Designing a nanobody against a Bacillaceae phage protein

Target phage protein: MRATISEEWLQMIDEKIYLDLEIHVINKRLILSEKKGTKGYSKHLESIIKEKIEDRKRVSEFLRKNGIKVDDPIPEDEHFVEYHYSCKVDGGYKEGTMKYWKHALRYSLKKRLGKYFATRE

Starting nanobody, numbered sequentially: QVQLQESGGGLVQAGGSLRLSCTYSGQSLKDAFMGWFRQAPGKERETVATIAPDGDEAQYADAVKGRFTISRDNAKDTVYLEMNSLKPEDTAVYYCASLTDRHYRANGLNWGQGTQVTVSS

Predicted starting complex, target first:
Amino acid sequence: MRATISEEWLQMIDEKIYLDLEIHVINKRLILSEKKGTKGYSKHLESIIKEKIEDRKRVSEFLRKNGIKVDDPIPEDEHFVEYHYSCKVDGGYKEGTMKYWKHALRYSLKKRLGKYFATRE
Amino acid sequence: QVQLQESGGGLVQAGGSLRLSCTYSGQSLKDAFMGWFRQAPGKERETVATIAPDGDEAQYADAVKGRFTISRDNAKDTVYLEMNSLKPEDTAVYYCASLTDRHYRANGLNWGQGTQVTVSS
């Protein structure tokens, strides 16, 4: 079987991955809003992405301080995405993979980001 | 302890229809992301259809789009796959899977034992 990593560390790896994806999604929305000339919405999105980037910085520092590396995604499956990680532990390194079901990942991102994109119509 | 039980498989002529059922025991499925997967001999397991916990958001593999419908009845803890216009290429063992992890890590998938679907010419 694989490396046994604390649930706290696994949750921080999850959070890093989610923040990367959230920042990507928000950035795409911001580019579109700027092209449409919707200045209020663009300023709203700018404040959100700044907050998410600060959160990502804190999570990344936690990972670095604990010897945890998370690689870029491996696009080997049309339905799943994988992230390899390694963790420094006593006597060496432990390795593992965070595997996400793409549809479930998108659903979860929608739930985490829905309040920022909420409909008013 | 979560268990998934598939039923409804069998032998059918090309162009025919089958309805698969997957019942969940041990806990309620209301918070679970659910899916149907299939594996043909000598091939890797592939996603067929997935459905969000609230039942409003479903996704399908391109090969089955327009022919298959996934649905869920949370009161009965049951997920269905209605298969129409079946083709010999649909021949496979069909597996139900559930995912209840808050981050939707596929590492935590629960799998059924599978049900055989055979489509003859």

All structures here are computed rather than measured, as is every judgment of whether a mutation strengthens, weakens or preserves binding.

Candidate 1. For the variant changing phenylalanine 33 to arginine and tyrosine 104 to leucine, predicted binding is far worse. In the parent sequence, Phe33 of CDR1 rests against target Trp101, His103, Ala104 and Tyr107, and Tyr104 of CDR3 against target Ala104, Tyr107 and Ser108. The variant has no reliable pose, and neither mutation can be blamed alone.

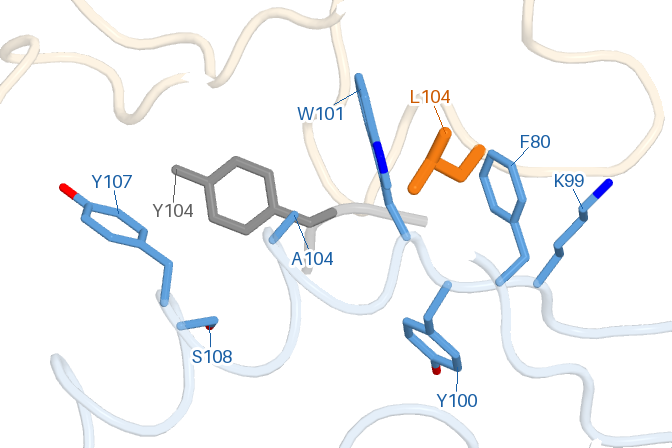
Tyrosine 104 (gray) to leucine (orange), overlaid on the parent's pose, near target Ala104, Tyr107 and Ser108 (blue). In every panel, a dashed line is a polar contact in that particular model; the text counts only contacts that most of the models share.

Candidate 2. The mutant with arginine 105 changed to leucine is classified as affinity-reducing in the prediction. This CDR3 arginine forms salt bridges with target Glu7 and Asp14 and lies against target Met98. Leucine only grazes target Lys99, and losing the charge pairs probably explains the drop.

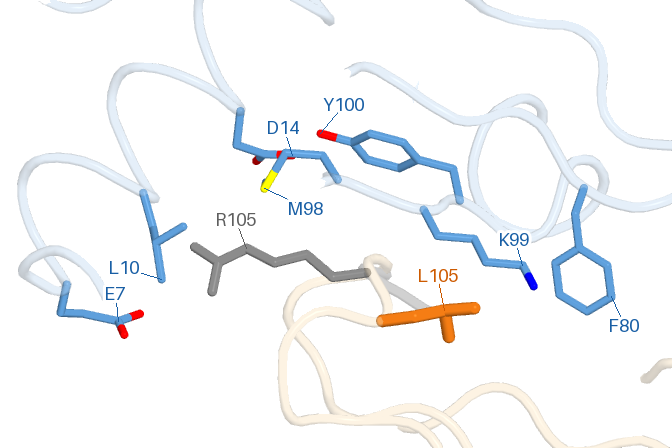
Arginine 105 to leucine, with target Glu7, Asp14, Met98 and Lys99.

Candidate 3. Relative to the parent sequence, leucine 109 to isoleucine makes the modelled interaction neither stronger nor weaker. Both isomers lay a hydrophobic CDR3 side chain against target Phe80 and Trp101. The parent keeps leucine.

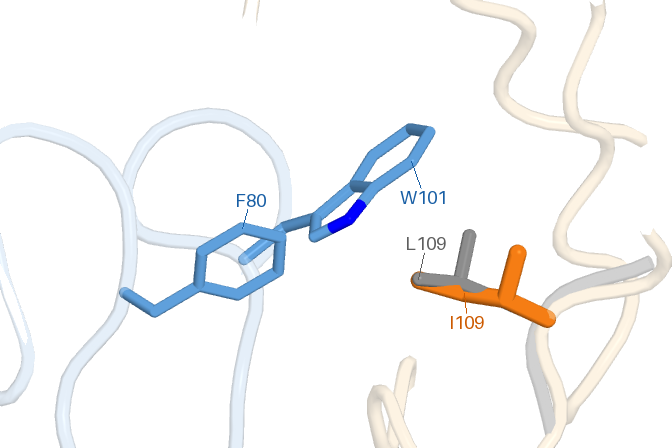
Leucine 109 to isoleucine, with target Phe80 and Trp101.

Candidate 4. If phenylalanine 33 is changed to tryptophan, binding is expected to be much poorer. No dependable pose emerges, so new contacts cannot be read. The larger ring may not fit the space bounded by target Trp101, His103, Ala104 and Tyr107.

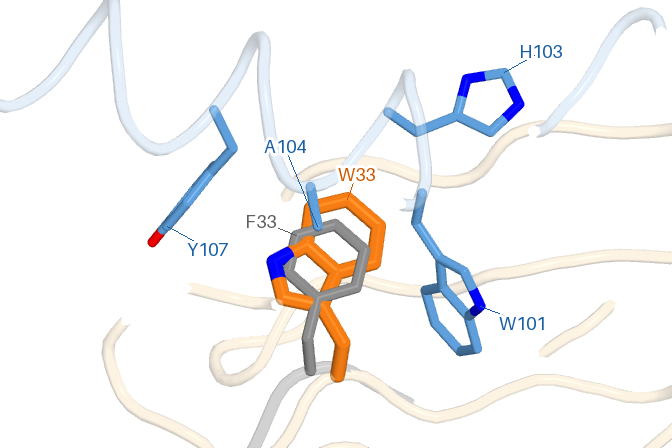
Phenylalanine 33 to tryptophan, with target Trp101, His103, Ala104 and Tyr107.

Candidate 5. With glutamate 57 changed to aspartate and leucine 99 to valine, the nanobody is predicted to bind better. Glu57 in CDR2 hardly reaches the target, whereas the shorter Asp57 hydrogen-bonds to target His103 and forms a salt bridge with target Lys110. Val99 in CDR3 keeps leucine's contact with target Trp101. The new polar contacts are a plausible cause, but neither mutation is tested alone. Both enter the parent sequence.

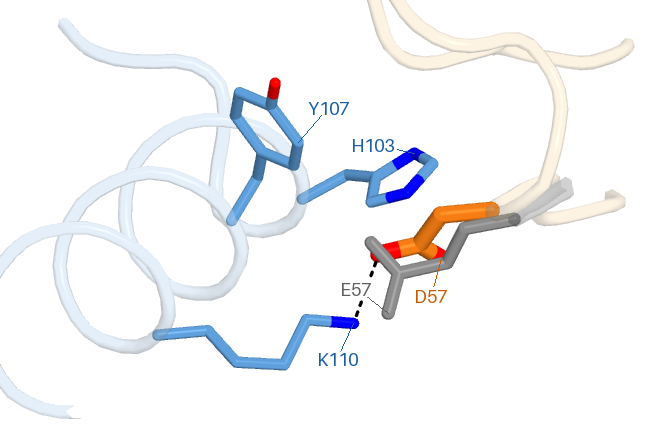
Glutamate 57 to aspartate, with target His103, Tyr107 and Lys110.

Candidate 6. Tyrosine 104 to histidine is computed to reduce affinity. Histidine still touches target Ala104 and gains a hydrogen bond to target Ser108, but loses contact with target Tyr107. Packing by the larger ring seems worth more than the new bond.

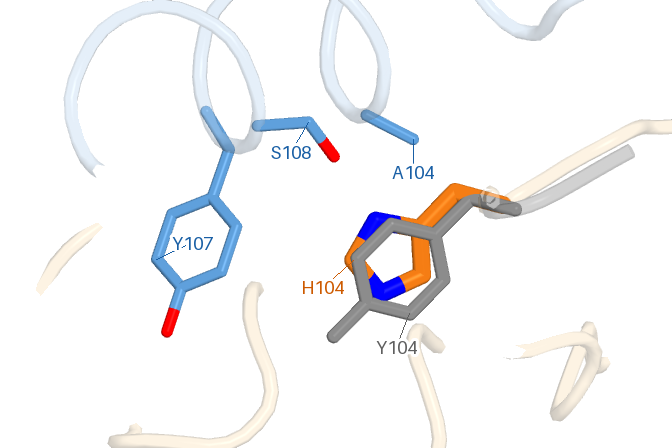
Tyrosine 104 to histidine, with target Ala104, Tyr107 and Ser108.

Candidate 7. Compared with the parent, phenylalanine 33 to isoleucine makes the predicted interaction far weaker. Isoleucine retains target Trp101, Ala104 and Tyr107 but misses target His103. The binder's own His103, in CDR3, also loses its contacts with target Asp14, Glu15 and Tyr18. This site apparently needs phenylalanine's shape as well as its hydrophobicity.

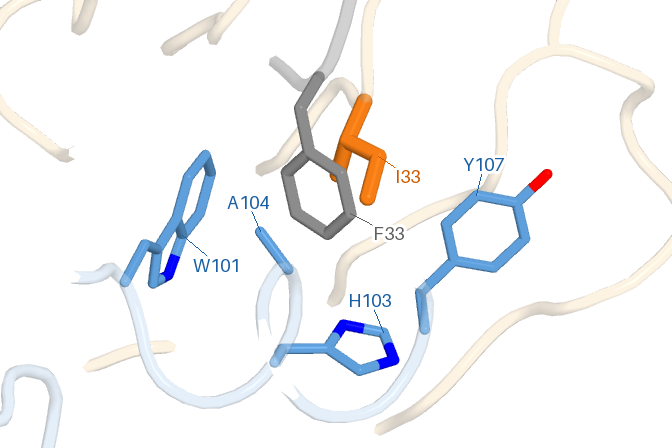
Phenylalanine 33 to isoleucine, with target Trp101, His103, Ala104 and Tyr107.

Candidate 8. If leucine 109 becomes phenylalanine, modelled binding is likely to be much poorer. In the current parent, leucine touches only target Trp101. The ring adds target Phe80, but binder Arg105 loses its salt bridge to target Asp14, and binder His103 its hydrogen bond to target Glu15. The extra bulk may displace CDR3.

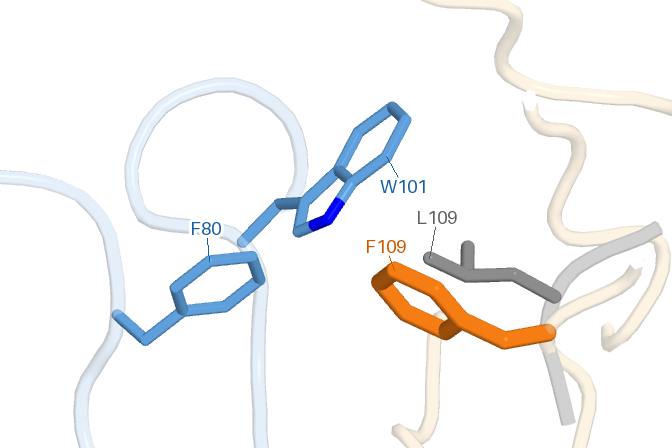
Leucine 109 to phenylalanine, with target Phe80 and Trp101.

Candidate 9. For the variant changing proline 53 to tyrosine and asparagine 107 to serine, predicted binding is far worse. Tyr53 in CDR2 meets target Tyr107, as proline does. In CDR3, Ser107 lacks asparagine's hydrogen bonds to the backbone of target Thr97 and Lys99, perhaps because it is too short. Either mutation could contribute.

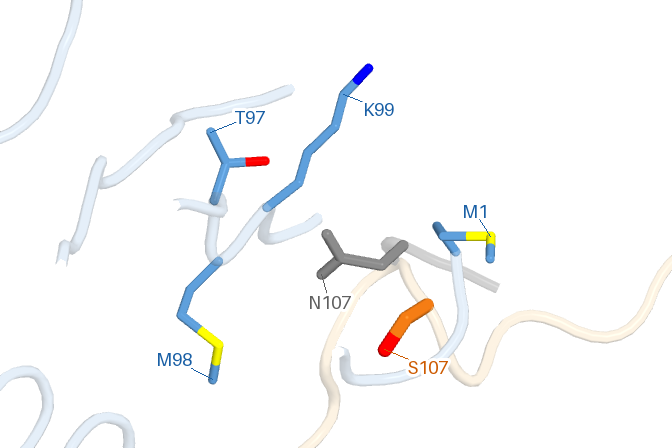
Asparagine 107 to serine, with target Thr97, Met98 and Lys99.

Candidate 10. The mutant combining alanine 52 to arginine with alanine 106 to valine is classed as strongly affinity-reducing in the model. Arg52 in CDR2 still contacts target Tyr107. Val106 in CDR3 keeps the backbone hydrogen bond to target Lys99 and adds contact with target Trp101. However, the salt bridges to target Lys110 and Asp14 disappear, suggesting that one or both larger side chains disturb the fit.

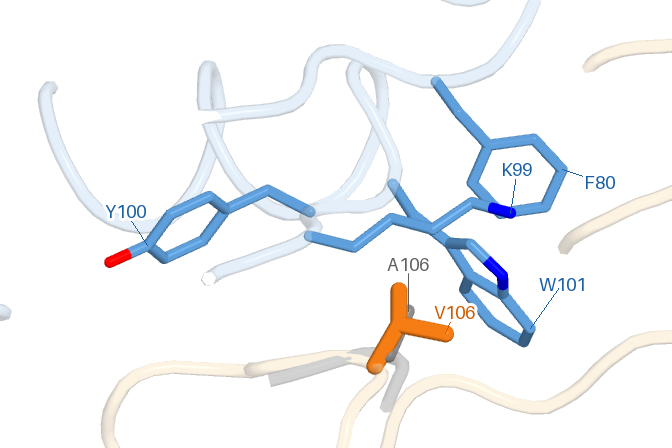
Alanine 106 to valine, with target Phe80, Lys99, Tyr100 and Trp101.

Candidate 11. Relative to the present parent, leucine 109 to isoleucine makes the predicted interaction stronger. Isoleucine reaches target Phe80 as well as Trp101, and framework Glu46 and Thr47 gain contacts with target His79, although binder Thr50 and Asp57 lose hydrogen bonds to target His103. The same mutation is neutral in candidate 3, so its value appears to depend on the Asp57 and Val99 background. Ile109 joins the parent sequence.

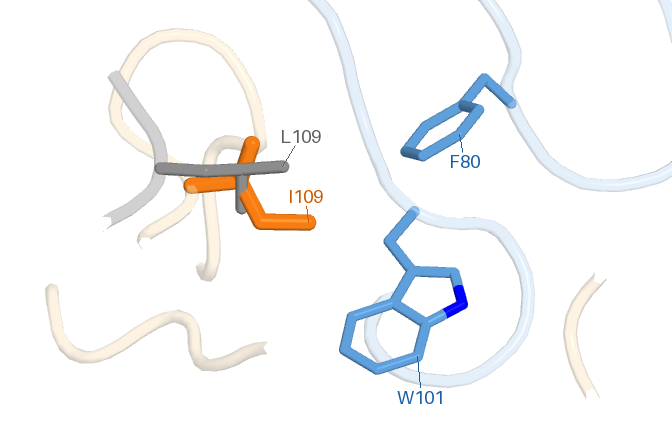
Leucine 109 to isoleucine in the Asp57 and Val99 background, with target Phe80 and Trp101.

Candidate 12. If aspartate 54 becomes phenylalanine and alanine 106 becomes tryptophan, binding is expected to be much poorer. Either residue at CDR2 position 54 only brushes target Tyr107. Trp106 loses alanine's contact with target Tyr100, and the framework's hydrogen bonds to target His79 vanish. Crowding at 106 is plausible, but that mutation is not isolated.

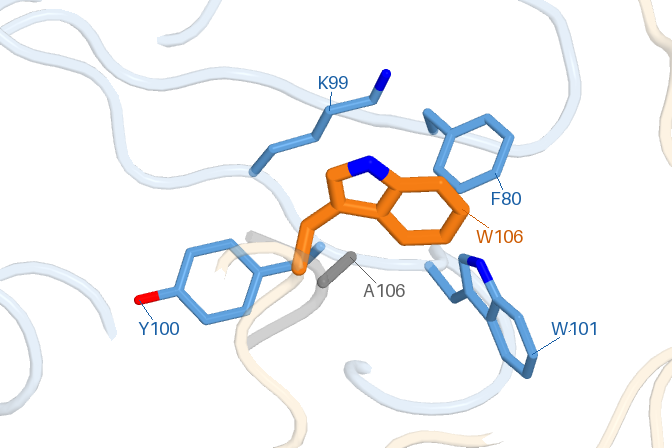
Alanine 106 to tryptophan, with target Phe80, Lys99, Tyr100 and Trp101.

Candidate 13. The arginine 105 to asparagine variant is predicted to bind worse. Asparagine settles against target Tyr100 and gives up both salt bridges, to target Glu7 and Asp14. As with leucine, a short, neutral side chain seems unable to replace the long, positive one.

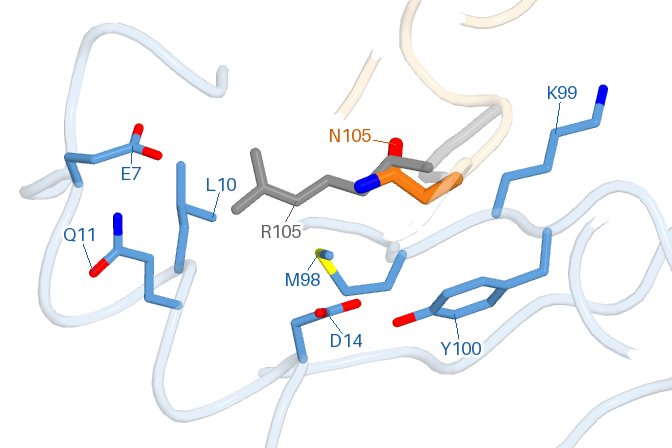
Arginine 105 to asparagine, with target Glu7, Asp14 and Tyr100.

Candidate 14. Tyrosine 104 to aspartate is classified as strongly affinity-reducing by the computation. Aspartate leaves target Ala104, Tyr107 and Ser108 and makes only glancing contacts with target Asp14, Tyr18 and Tyr100. Losing the ring probably costs packing, and a negative charge near target Asp14 may add to the penalty.

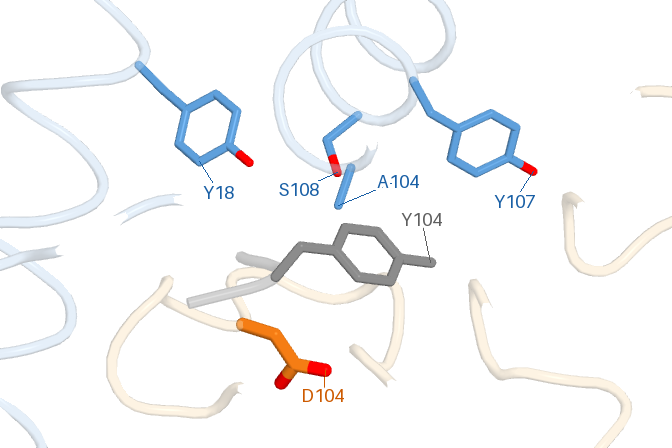
Tyrosine 104 to aspartate, with target Tyr18, Ala104, Tyr107 and Ser108.

Candidate 15. Against the parent, alanine 97 to leucine together with asparagine 107 to glutamate makes the modelled interaction far weaker. Leu97 in CDR3 touches target Trp101, as alanine does. Glu107 holds no stable contact, and its carboxylate cannot donate hydrogen bonds to the target backbone as asparagine's amide can. Each mutation's share is unknown.

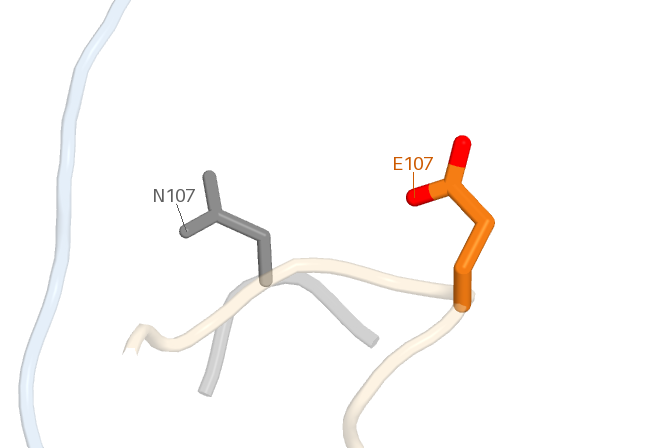
Asparagine 107 to glutamate, with the parent laid onto the new pose and no target residue near enough to draw.

Candidate 16. If asparagine 107 is changed to methionine, predicted binding is poorer. Methionine merely skims target Leu10, Met98 and Lys99, and the hydrogen bonds to the backbone of target Thr97 and Lys99 are gone. This single mutation supports the inference that the amide matters.

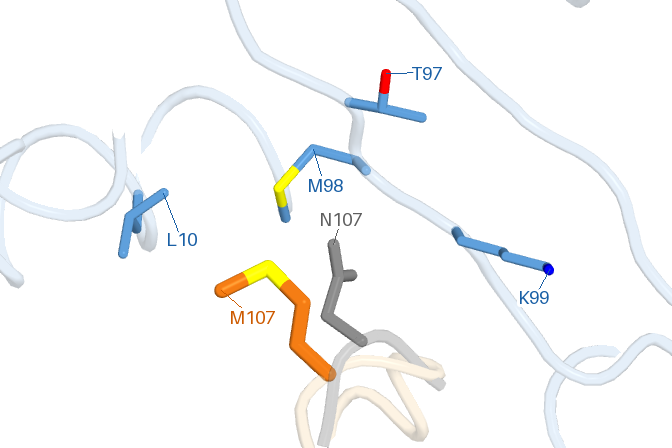
Asparagine 107 to methionine, with target Leu10, Thr97, Met98 and Lys99.

Candidate 17. For the histidine 103 to tyrosine variant, the interface is predicted to bind better. Tyrosine keeps histidine's packing against target Gln11, Asp14 and Tyr18 and its backbone hydrogen bond to target Tyr18. It also packs against target Glu15 and hydrogen-bonds to it in place of Asp14. The longer side chain probably covers this helix more fully, and the mutation is kept.

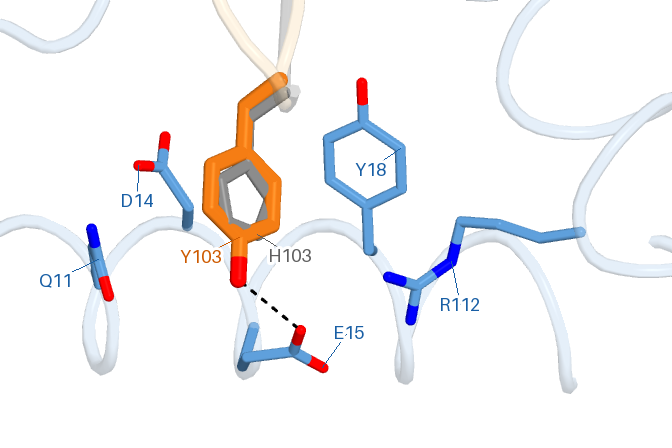
Histidine 103 to tyrosine, with target Gln11, Asp14, Glu15 and Tyr18.

Candidate 17 is the best design overall, carrying Asp57, Val99, Tyr103 and Ile109. Its modelled interface is confident, and its predicted binding is far better than that of the starting nanobody.

Final sequence: QVQLQESGGGLVQAGGSLRLSCTYSGQSLKDAFMGWFRQAPGKERETVATIAPDGDDAQYADAVKGRFTISRDNAKDTVYLEMNSLKPEDTAVYYCASVTDRYYRANGINWGQGTQVTVSS

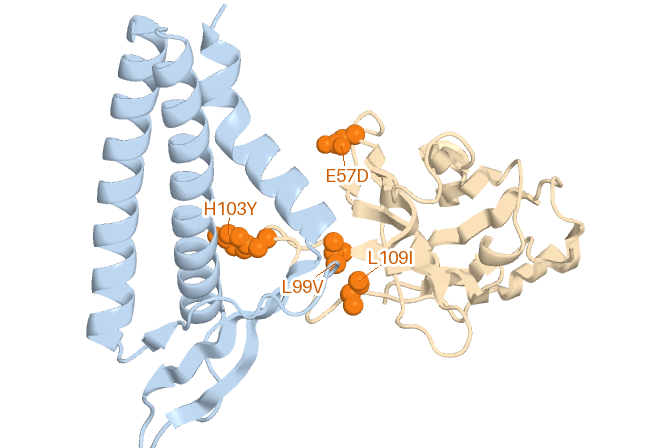
The final complex, with the target pale blue, the binder pale orange and the mutated side chains as orange spheres.

On the target's aromatic surface of Phe80, Trp101 and Tyr107, the predictions favor closely fitted hydrophobic binder residues: phenylalanine at 33, tyrosine at 104 and isoleucine at 109, the last in the presence of Asp57 and Val99. Along the target's first helix, they favor arginine at 105 for Glu7 and Asp14, and tyrosine at 103 for Glu15 and Tyr18. The target strand around Lys99 suits hydrogen bonds from the binder's Asn107 amide and Ala106 backbone. Binder Asp57, tested only alongside Val99, pairs with target Arg106 and Lys110 in the final model.

The predictions argue against resizing binder Phe33, shrinking Tyr104, removing the charge at 105 or the amide at 107, and placing phenylalanine at 109. Larger residues at 106 also fare badly, though only in double mutants. Throughout, a new local contact is a poor guide unless the surrounding salt bridges and packing are also considered.